# Side-chain replacements in a minibinder for a PASTA domain-containing protein

Target sequence: MSVYEGMAMWASITTPNTRFEPKYTINLVVDDETASQLKSEGYNVKDMEEGPTITIKRNVSGPNEMIRKAPALMDKNKNVLDCLVGNGSKVRVQAKPWKMNKNGQAFQGLELQAVQVIDLVQYSGGDGDEFDVLDNESEVDEL

Starting binder sequence: NEELREIVFRIYRLLNQRIDQMMRRLRRRARGNSGERRAAERAIFELQNAIDDIFFKMMEALD

Here is the predicted structure of the unmutated complex.
């Protein structure tokens, strides 16, 4: 279990991002020291305009088509949050490292476990790129 | 099957090269911070991640 601090970008914590395979995800912009450490450990750190960034995710579908639950989202006091995490929010991300070998190729990554919001950036509902357009108000609010 | 593995690896490298070109082209064309530019940058970044996932799945299929 590892914890990383940084700036959140394009987060989908309480609902999954569905652009490709559905997943809960956060792109975490980290400082250069953290980026160097992650690269030295074999993680794929990519460049964004905001800085070096690592993607931390949890696929909705698990082994044998099991459905995984959303990662935990909480504030500084560990109170549960159910809100959008706007770009630029300062967060701490708890991740579970994984490693696999498939057909002679080594793979590794970070599974998203929990997000703690330290400084929330709120947008007036304008950062909905990660959600589909909802056409009706009868959507059931559960689980 | 080493031949199929090499084909998959070459495809992965080519896709990454094309994505890098797309990102550089985007950054050259747009100087401002328009929402359109940032939406395109996000889409390309998410495509990079999806290509990594596809590579994993292809190697898994060859396992």
């Amino acid at each position: 279990m590892s914890v990383y601090e940084g700036m959140a970008m394009w987060a989908s914590i309480t609902t999954p991002n569905t652009r490709f395979e559905p997943k809960y995800t956060i792109n975490l912009v980290v400082d250069d020291e953290t980026a160097s450490q992650l690269k030295s450990e074999g993680y794929n750190v990519k460049d964004m305009e905001e800085g070096p960034t690592i993607t931390i995710k949890r696929n909705v579908s698990g082994p044998n088509e099991m459905i995984r639950k959303a990662p935990a989202l909480m504030d500084k006091n560990k109170n549960v949050l159910d809100c959008l995490v706007g770009n630029g929010s300062k967060v701490r991300v708890q991740a579970k490292p994984w490693k696999m070998n498939k057909n002679g190729q080594a793979f590794q990554g970070l599974e998203l476990q929990a997000v703690q919001v330290i400084d929330l950036v709120q947008y007036s509902g304008g950062d909905g790129d990660e959600f589909d357009v909802l056409d009706n108000e009868s959507e059931v609010d559960e689980l | 099957n080493e031949e199929l593995r090499e084909i998959v690896f070459r495809i992965y490298r080519l896709l990454n090269q094309r994505i890098d070109q797309m990102m550089r082209r985007l950054r050259r064309r747009a100087r401002g911070n328009s929402g359109e530019r940032r939406a395109a940058e996000r889409a390309i970044f998410e495509l990079q991640n999806a290509i990594d996932d596809i590579f994993f799945k292809m190697m898994e299929a060859l396992d």

The target was a PASTA domain-containing protein from Candidatus Pelagibacter sp., or possibly one domain of it, and the design was a 63-residue minibinder. Each effect reported here came from assessing a predicted interface, so structures and outcomes alike were computed, not measured.

The site combined strands and loops, and the binder met it mainly through helix 2. Binder Phe45 lay against target Asn27, Lys46, Met48 and Thr53, while binder Phe55 and Phe56 gathered around target Phe107. Several salt bridges accompanied this packing. Each mutant was made from the best design so far and compared with it.

## 1. p.Phe55Gln/p.Phe56Leu

The p.Phe55Gln/p.Phe56Leu mutant lost a great deal of predicted affinity and was discarded. Both phenylalanines had rested on target Phe107, with binder Phe55 also reaching target Gln105, and binder Phe56 reaching target Met100 and Lys102. Removing two aromatic rings plausibly undermined this patch, but the mutant could not be placed reliably, so its contacts were unknown.

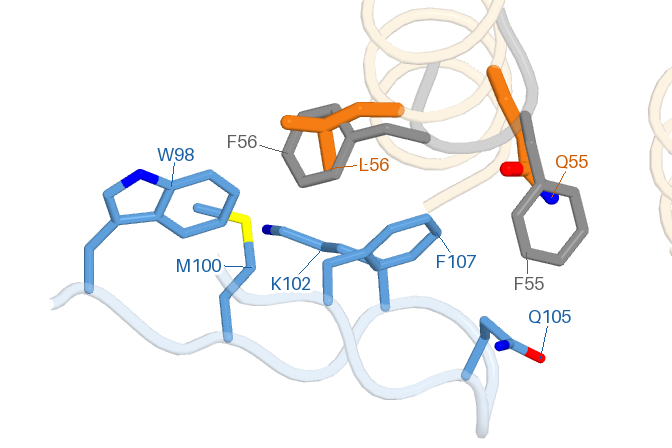
The p.Phe55Gln/p.Phe56Leu replacements near target Trp98, Met100 and Phe107, with old side chains gray, new ones orange and target residues blue. Throughout, dashed lines are the polar contacts of just the one model drawn; the text counts only contacts that most of the models share.

## 2. p.Arg5Gln/p.Glu41Tyr

With p.Arg5Gln/p.Glu41Tyr, the modelled association seemed to improve greatly, and this became the best design so far. Binder Glu41 had hydrogen-bonded to the backbone of target Glu49, at the price of bringing two negative charges together. Tyrosine instead packed against target Trp10, Met48 and Glu49, plausibly exchanging repulsion for buried surface.

Binder Gln5 only grazed target Asn103, whose backbone the arginine had bonded. The binder also shifted, bringing its Phe9 onto target Gln105 and Phe107, so neither replacement could take sole credit.

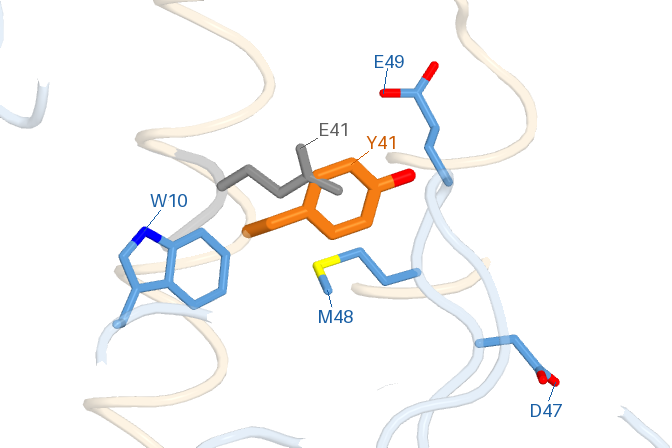
The p.Glu41Tyr replacement beside target Trp10, Met48 and Glu49.

## 3. p.Ser34Arg/p.Gly35Arg

For the p.Ser34Arg/p.Gly35Arg mutant, binding was expected to be stronger than that of the best design so far, and both replacements were carried forward. Neither original residue had a steady partner. Binder Arg34 formed a salt bridge with target Asp132, while binder Arg35 brushed target Glu130. Positive charge probably suited this acidic loop, although new helix 1 contacts with target Asp47, Met48 and Gln105 may have contributed.

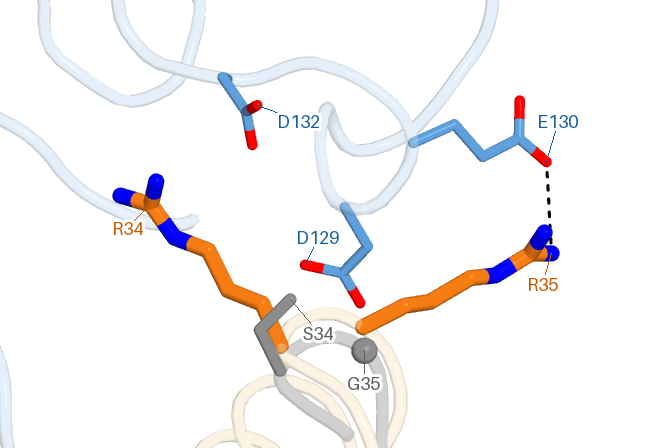
The p.Ser34Arg/p.Gly35Arg replacements near target Asp129, Glu130 and Asp132.

## 4. p.Glu2Ala/p.Ala39Arg

Carrying p.Glu2Ala/p.Ala39Arg, the binder was predicted to bind like the best design so far, which stayed in place. Binder residue 2 stopped packing against target Asn103 but kept its backbone hydrogen bond there, which needed no glutamate side chain. Binder position 39 had no lasting contact before or after.

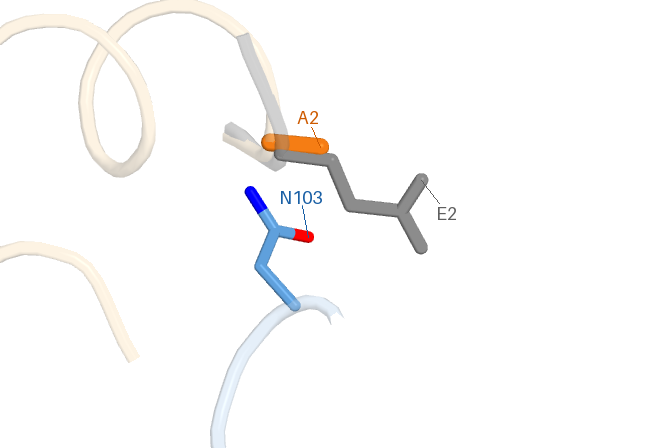
The p.Glu2Ala replacement beside target Asn103.

## 5. p.Arg27Gly/p.Phe45Met

The computed binding call for p.Arg27Gly/p.Phe45Met was a loss, and the mutant was dropped. Binder Met45 still reached target Lys46, Met48 and Thr53 but lacked the ring's contacts with target Trp10 and Asn27. Glycine removed the packing of binder Arg27 against target Met48 and may have loosened helix 1. Either replacement could have been responsible.

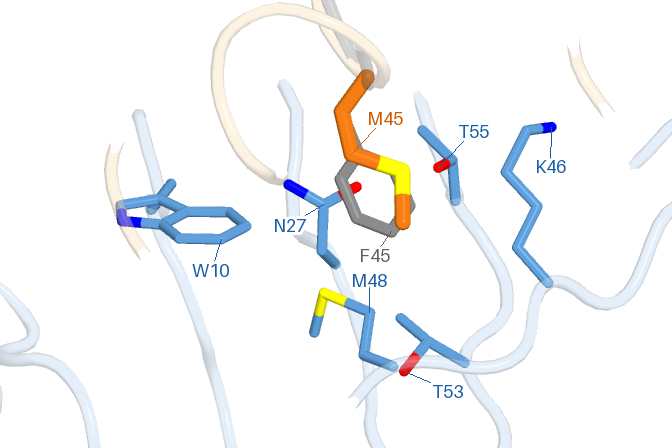
The p.Phe45Met replacement among target Trp10, Asn27, Lys46, Met48 and Thr53.

## 6. p.Phe55Tyr/p.Lys57Phe

The p.Phe55Tyr/p.Lys57Phe mutant lost predicted affinity and was set aside. Binder Tyr55 preserved the packing against target Phe107. Binder Phe57, however, found no stable partner where lysine had formed a salt bridge with target Glu21. The missing charge pair offered the simplest explanation, though a cost from the tyrosine hydroxyl could not be excluded.

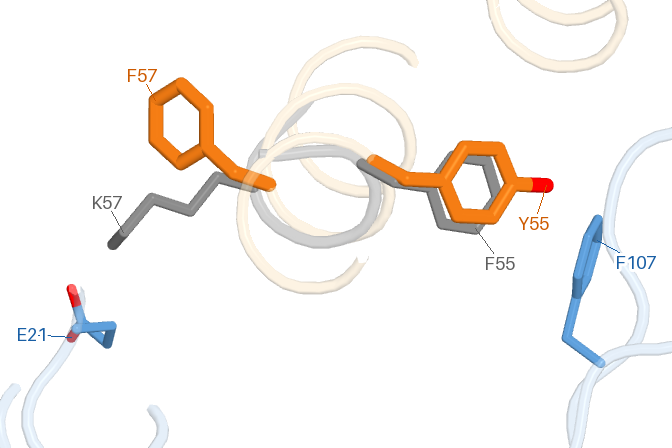
The p.Phe55Tyr/p.Lys57Phe replacements with target Glu21 and Phe107.

## 7. p.Arg24Lys/p.Ala39Arg

With p.Arg24Lys/p.Ala39Arg, the modelled association seemed to hold, and neither replacement was adopted. Neither binder position engaged the target consistently with its old or new side chain, which probably explained the indifference.

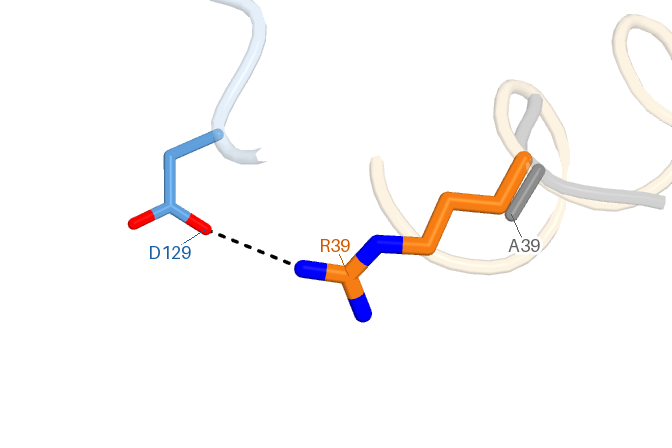
The p.Ala39Arg replacement with target Asp129.

## 8. p.Gln5Glu/p.Ala50Tyr

For the p.Gln5Glu/p.Ala50Tyr mutant, expected binding was on par with that of the best design so far, which was retained. Binder Glu5 turned a glancing contact with target Lys102 into a salt bridge, but binder Glu2 lost its backbone hydrogen bond to target Asn103. Binder Tyr50 leaned on target Phe20, as alanine had. The gains and losses may have cancelled.

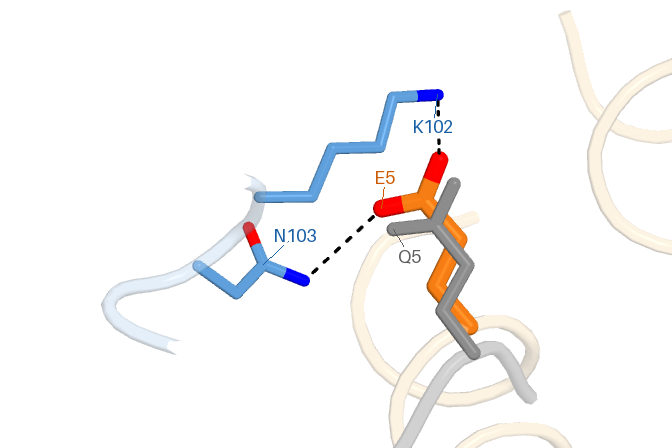
The p.Gln5Glu replacement near target Lys102 and Asn103.

## 9. p.Arg35Met/p.Phe56His

Carrying p.Arg35Met/p.Phe56His, the binder was predicted to bind about as well as the best design so far and did not displace it. Binder His56 stayed against target Trp98 and Phe107 while losing target Met100, suggesting that another flat ring could serve here. Binder Met35 gave up only a marginal contact with target Glu130.

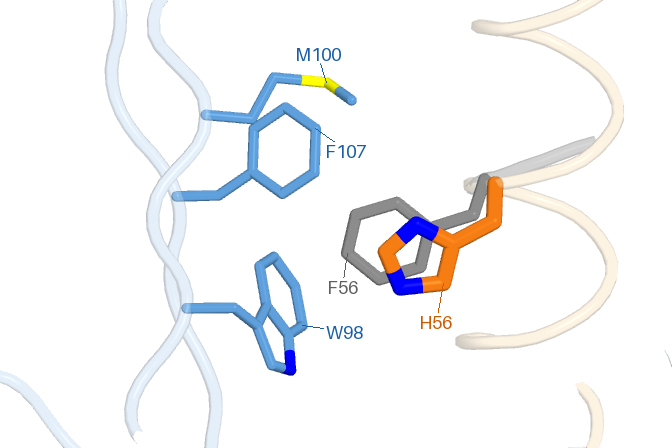
The p.Phe56His replacement beside target Trp98, Met100 and Phe107.

## 10. p.Glu6Asn/p.Arg13Ser

The computed binding call for p.Glu6Asn/p.Arg13Ser was essentially no change, and the pair was not kept. Binder Asn6 hydrogen-bonded to target Asn103, which glutamate had only skimmed, while binder Ser13 lost arginine's bond to target Gln105. One polar contact may have compensated for the other.

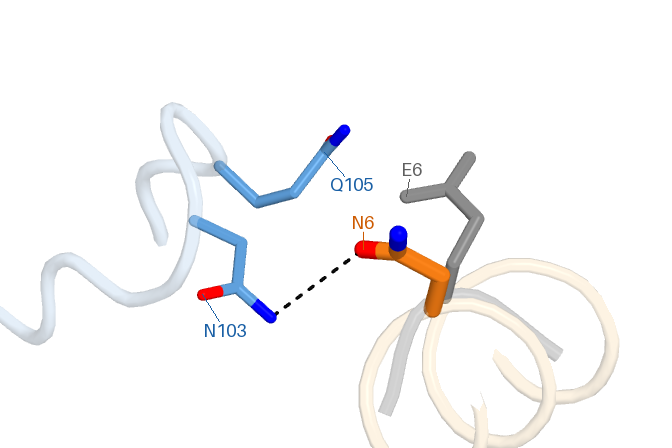
The p.Glu6Asn replacement near target Asn103 and Gln105.

## 11. p.Met23Arg/p.Arg42Tyr

The p.Met23Arg/p.Arg42Tyr mutant suffered a large loss of predicted affinity and was rejected. Binder Met23 had covered target Lys46, Asp47 and Met48, whereas arginine met only the lysine, a fellow positive residue. Binder Tyr42 stayed on target Trp10, bonded to target Asn17 and removed a like-charge encounter with target Arg19, all apparently favorable. Elsewhere, however, packing against target Met9 and Met48 and a hydrogen bond to the backbone of target Glu49 disappeared. These scattered losses may have outweighed the local gains.

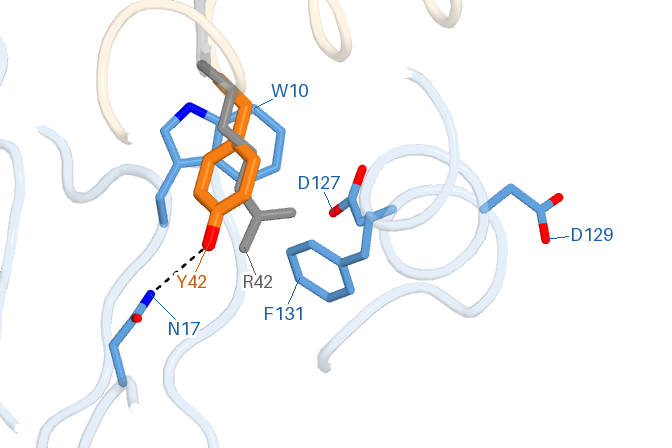
The p.Arg42Tyr replacement near target Trp10, Asn17 and Asp129.

## 12. p.Phe45Met/p.Gln48Met

With p.Phe45Met/p.Gln48Met, the modelled association seemed to deteriorate, so the best design so far stood. Of the phenylalanine's partners, binder Met45 retained only target Lys46. Methionine at binder position 48 also lay against that lysine but could not reproduce glutamine's hydrogen bonds to target Asn44 and Lys46. Reduced packing, lost polar bonds or both probably lay behind the result.

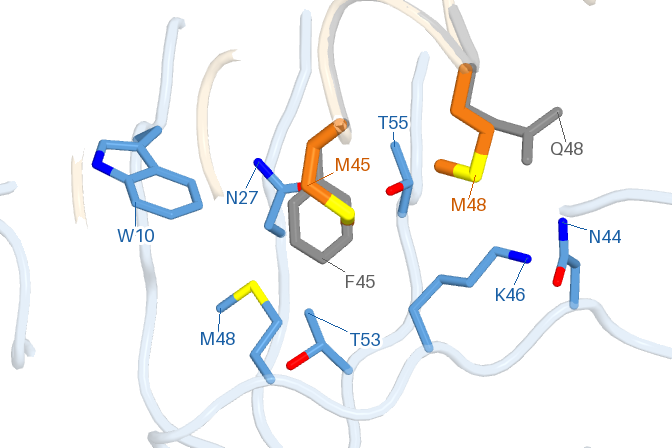
The p.Phe45Met/p.Gln48Met replacements among target Trp10, Asn44, Lys46 and Met48.

## 13. p.Glu2Ala/p.Arg13Glu

For the p.Glu2Ala/p.Arg13Glu mutant, binding was expected to roughly match that of the best design so far, which remained unchanged. Binder Ala2 again kept the backbone bond to target Asn103, and binder Glu13 lost the hydrogen bond to target Gln105. Since mutants with serine or glutamate at position 13 both held up, the arginine's bond appeared dispensable.

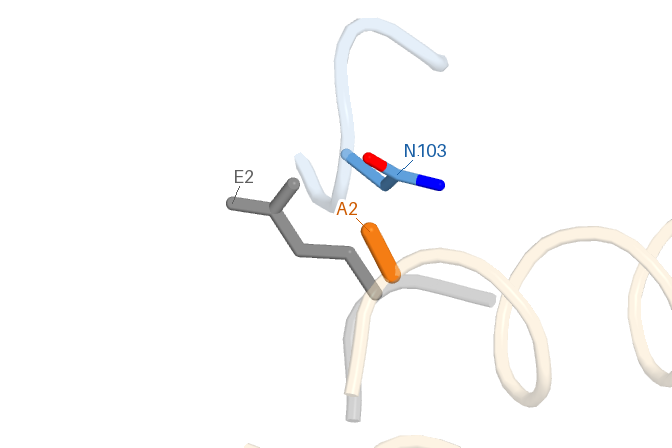
The p.Glu2Ala replacement next to target Asn103.

## 14. p.Phe45Asn/p.Asn49Tyr

Carrying p.Phe45Asn/p.Asn49Tyr, the binder was predicted to bind far worse than the best design so far and was discarded. Binder Asn45 touched target Trp10 and hydrogen-bonded to target Asn27 but abandoned target Lys46, Met48 and Thr53. Binder Tyr49 traded a hydrogen bond to target Lys57 for one to target Asn27 and spread over target Lys23, Thr25, Thr55 and Lys57. The binder shifted, perhaps because one ring had been removed and another needed room.

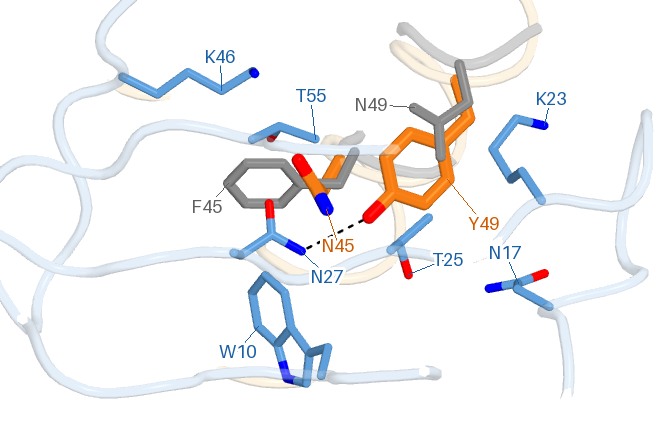
The p.Phe45Asn/p.Asn49Tyr replacements among target Trp10, Lys23, Asn27 and Thr55.

## 15. p.Arg34Lys/p.Glu46Arg

The computed binding call for p.Arg34Lys/p.Glu46Arg was a loss, and neither replacement was kept. Despite its positive charge, binder Lys34 did not maintain the salt bridge to target Asp132. Binder Arg46 lost glutamate's hydrogen bond to target Asn17 and put like charge beside target Arg19. Its new salt bridge with target Asp135 apparently failed to compensate.

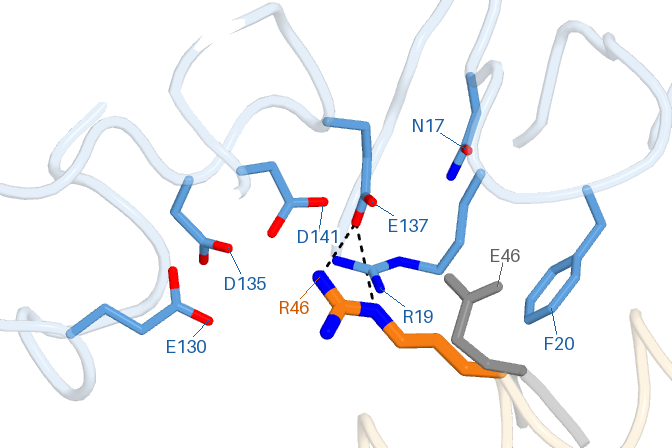
The p.Glu46Arg replacement near target Asn17, Arg19 and Asp135.

## 16. p.Phe45Gln/p.Phe56Glu

The p.Phe45Gln/p.Phe56Glu mutant fell sharply in predicted affinity and was dropped. Polar side chains replaced both the ring beside target Trp10 and Met48 and the ring against target Trp98, Met100 and Phe107. No trustworthy bound arrangement emerged, so disruption of both hydrophobic patches remained an inference.

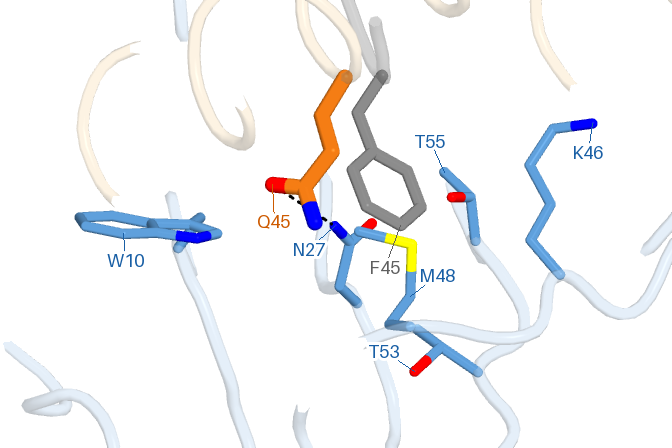
The p.Phe45Gln replacement among target Trp10, Asn27, Lys46 and Met48.

## 17. p.Asp53Arg/p.Phe56Ser

With p.Asp53Arg/p.Phe56Ser, the modelled association seemed to weaken, and the mutant was not adopted. Binder Arg53 exchanged aspartate's salt bridge with target Lys23 for one with target Glu21 and also reached target Asn59 and Ser61. Binder Ser56 kept none of the ring's packing against target Trp98, Met100 and Phe107. That vacancy was a plausible cause, although the charge reversal was not tested alone.

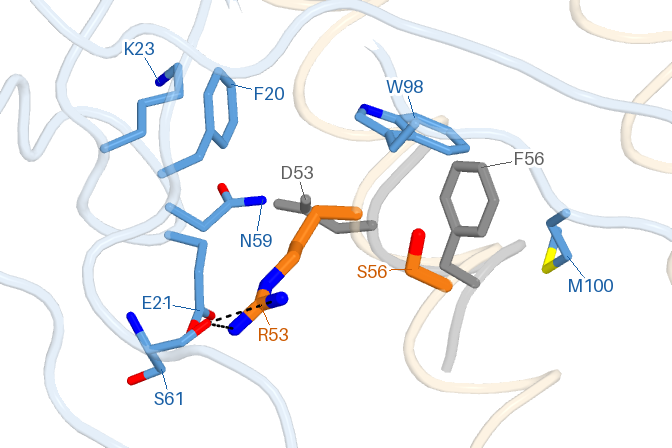
The p.Asp53Arg/p.Phe56Ser replacements near target Glu21, Lys23, Trp98 and Met100.

## What the target wanted from a binder

The best design overall was mutant 3, which carried p.Arg5Gln/p.Ser34Arg/p.Gly35Arg/p.Glu41Tyr. Its interface was modelled with confidence, and its predicted binding was far better than the starting design's.

Final binder sequence: NEELQEIVFRIYRLLNQRIDQMMRRLRRRARGNRRERRAAYRAIFELQNAIDDIFFKMMEALD

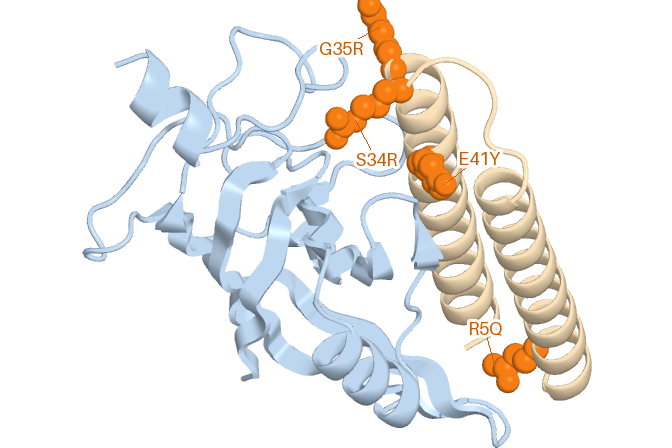
The whole final complex, with the target pale blue, the binder pale orange and side chains that differ from the start as orange spheres.

The predictions favored aromatic side chains along binder helix 2: Tyr41 against target Met48 and Glu49, Phe45 among target Trp10, Lys46 and Met48, and Phe55 and Phe56 around target Phe107. Every mutant that replaced binder Phe45 fared worse, whereas histidine was tolerated at binder position 56.

Around these rings, the favored design matched charges and hydrogen bonds: binder Arg34 with target Asp132, binder Lys57 with target Glu21, binder Asp53 with target Lys23, binder Glu46 with target Asn17, and binder Gln48 with target Asn44 and Lys46. Binder Met23 added packing from helix 1, while binder positions 2, 5, 6, 13, 24, 35, 39 and 50 accepted the alternatives tried.

Because replacements came in pairs, these individual preferences remained inferences. Together, the predictions argued against replacing the helix 2 rings with non-aromatic side chains, giving up the charge pairs with target Glu21 and Asp132, or placing glutamate at binder position 41 or arginine at binder positions 23 and 46, where each met a target residue of like charge.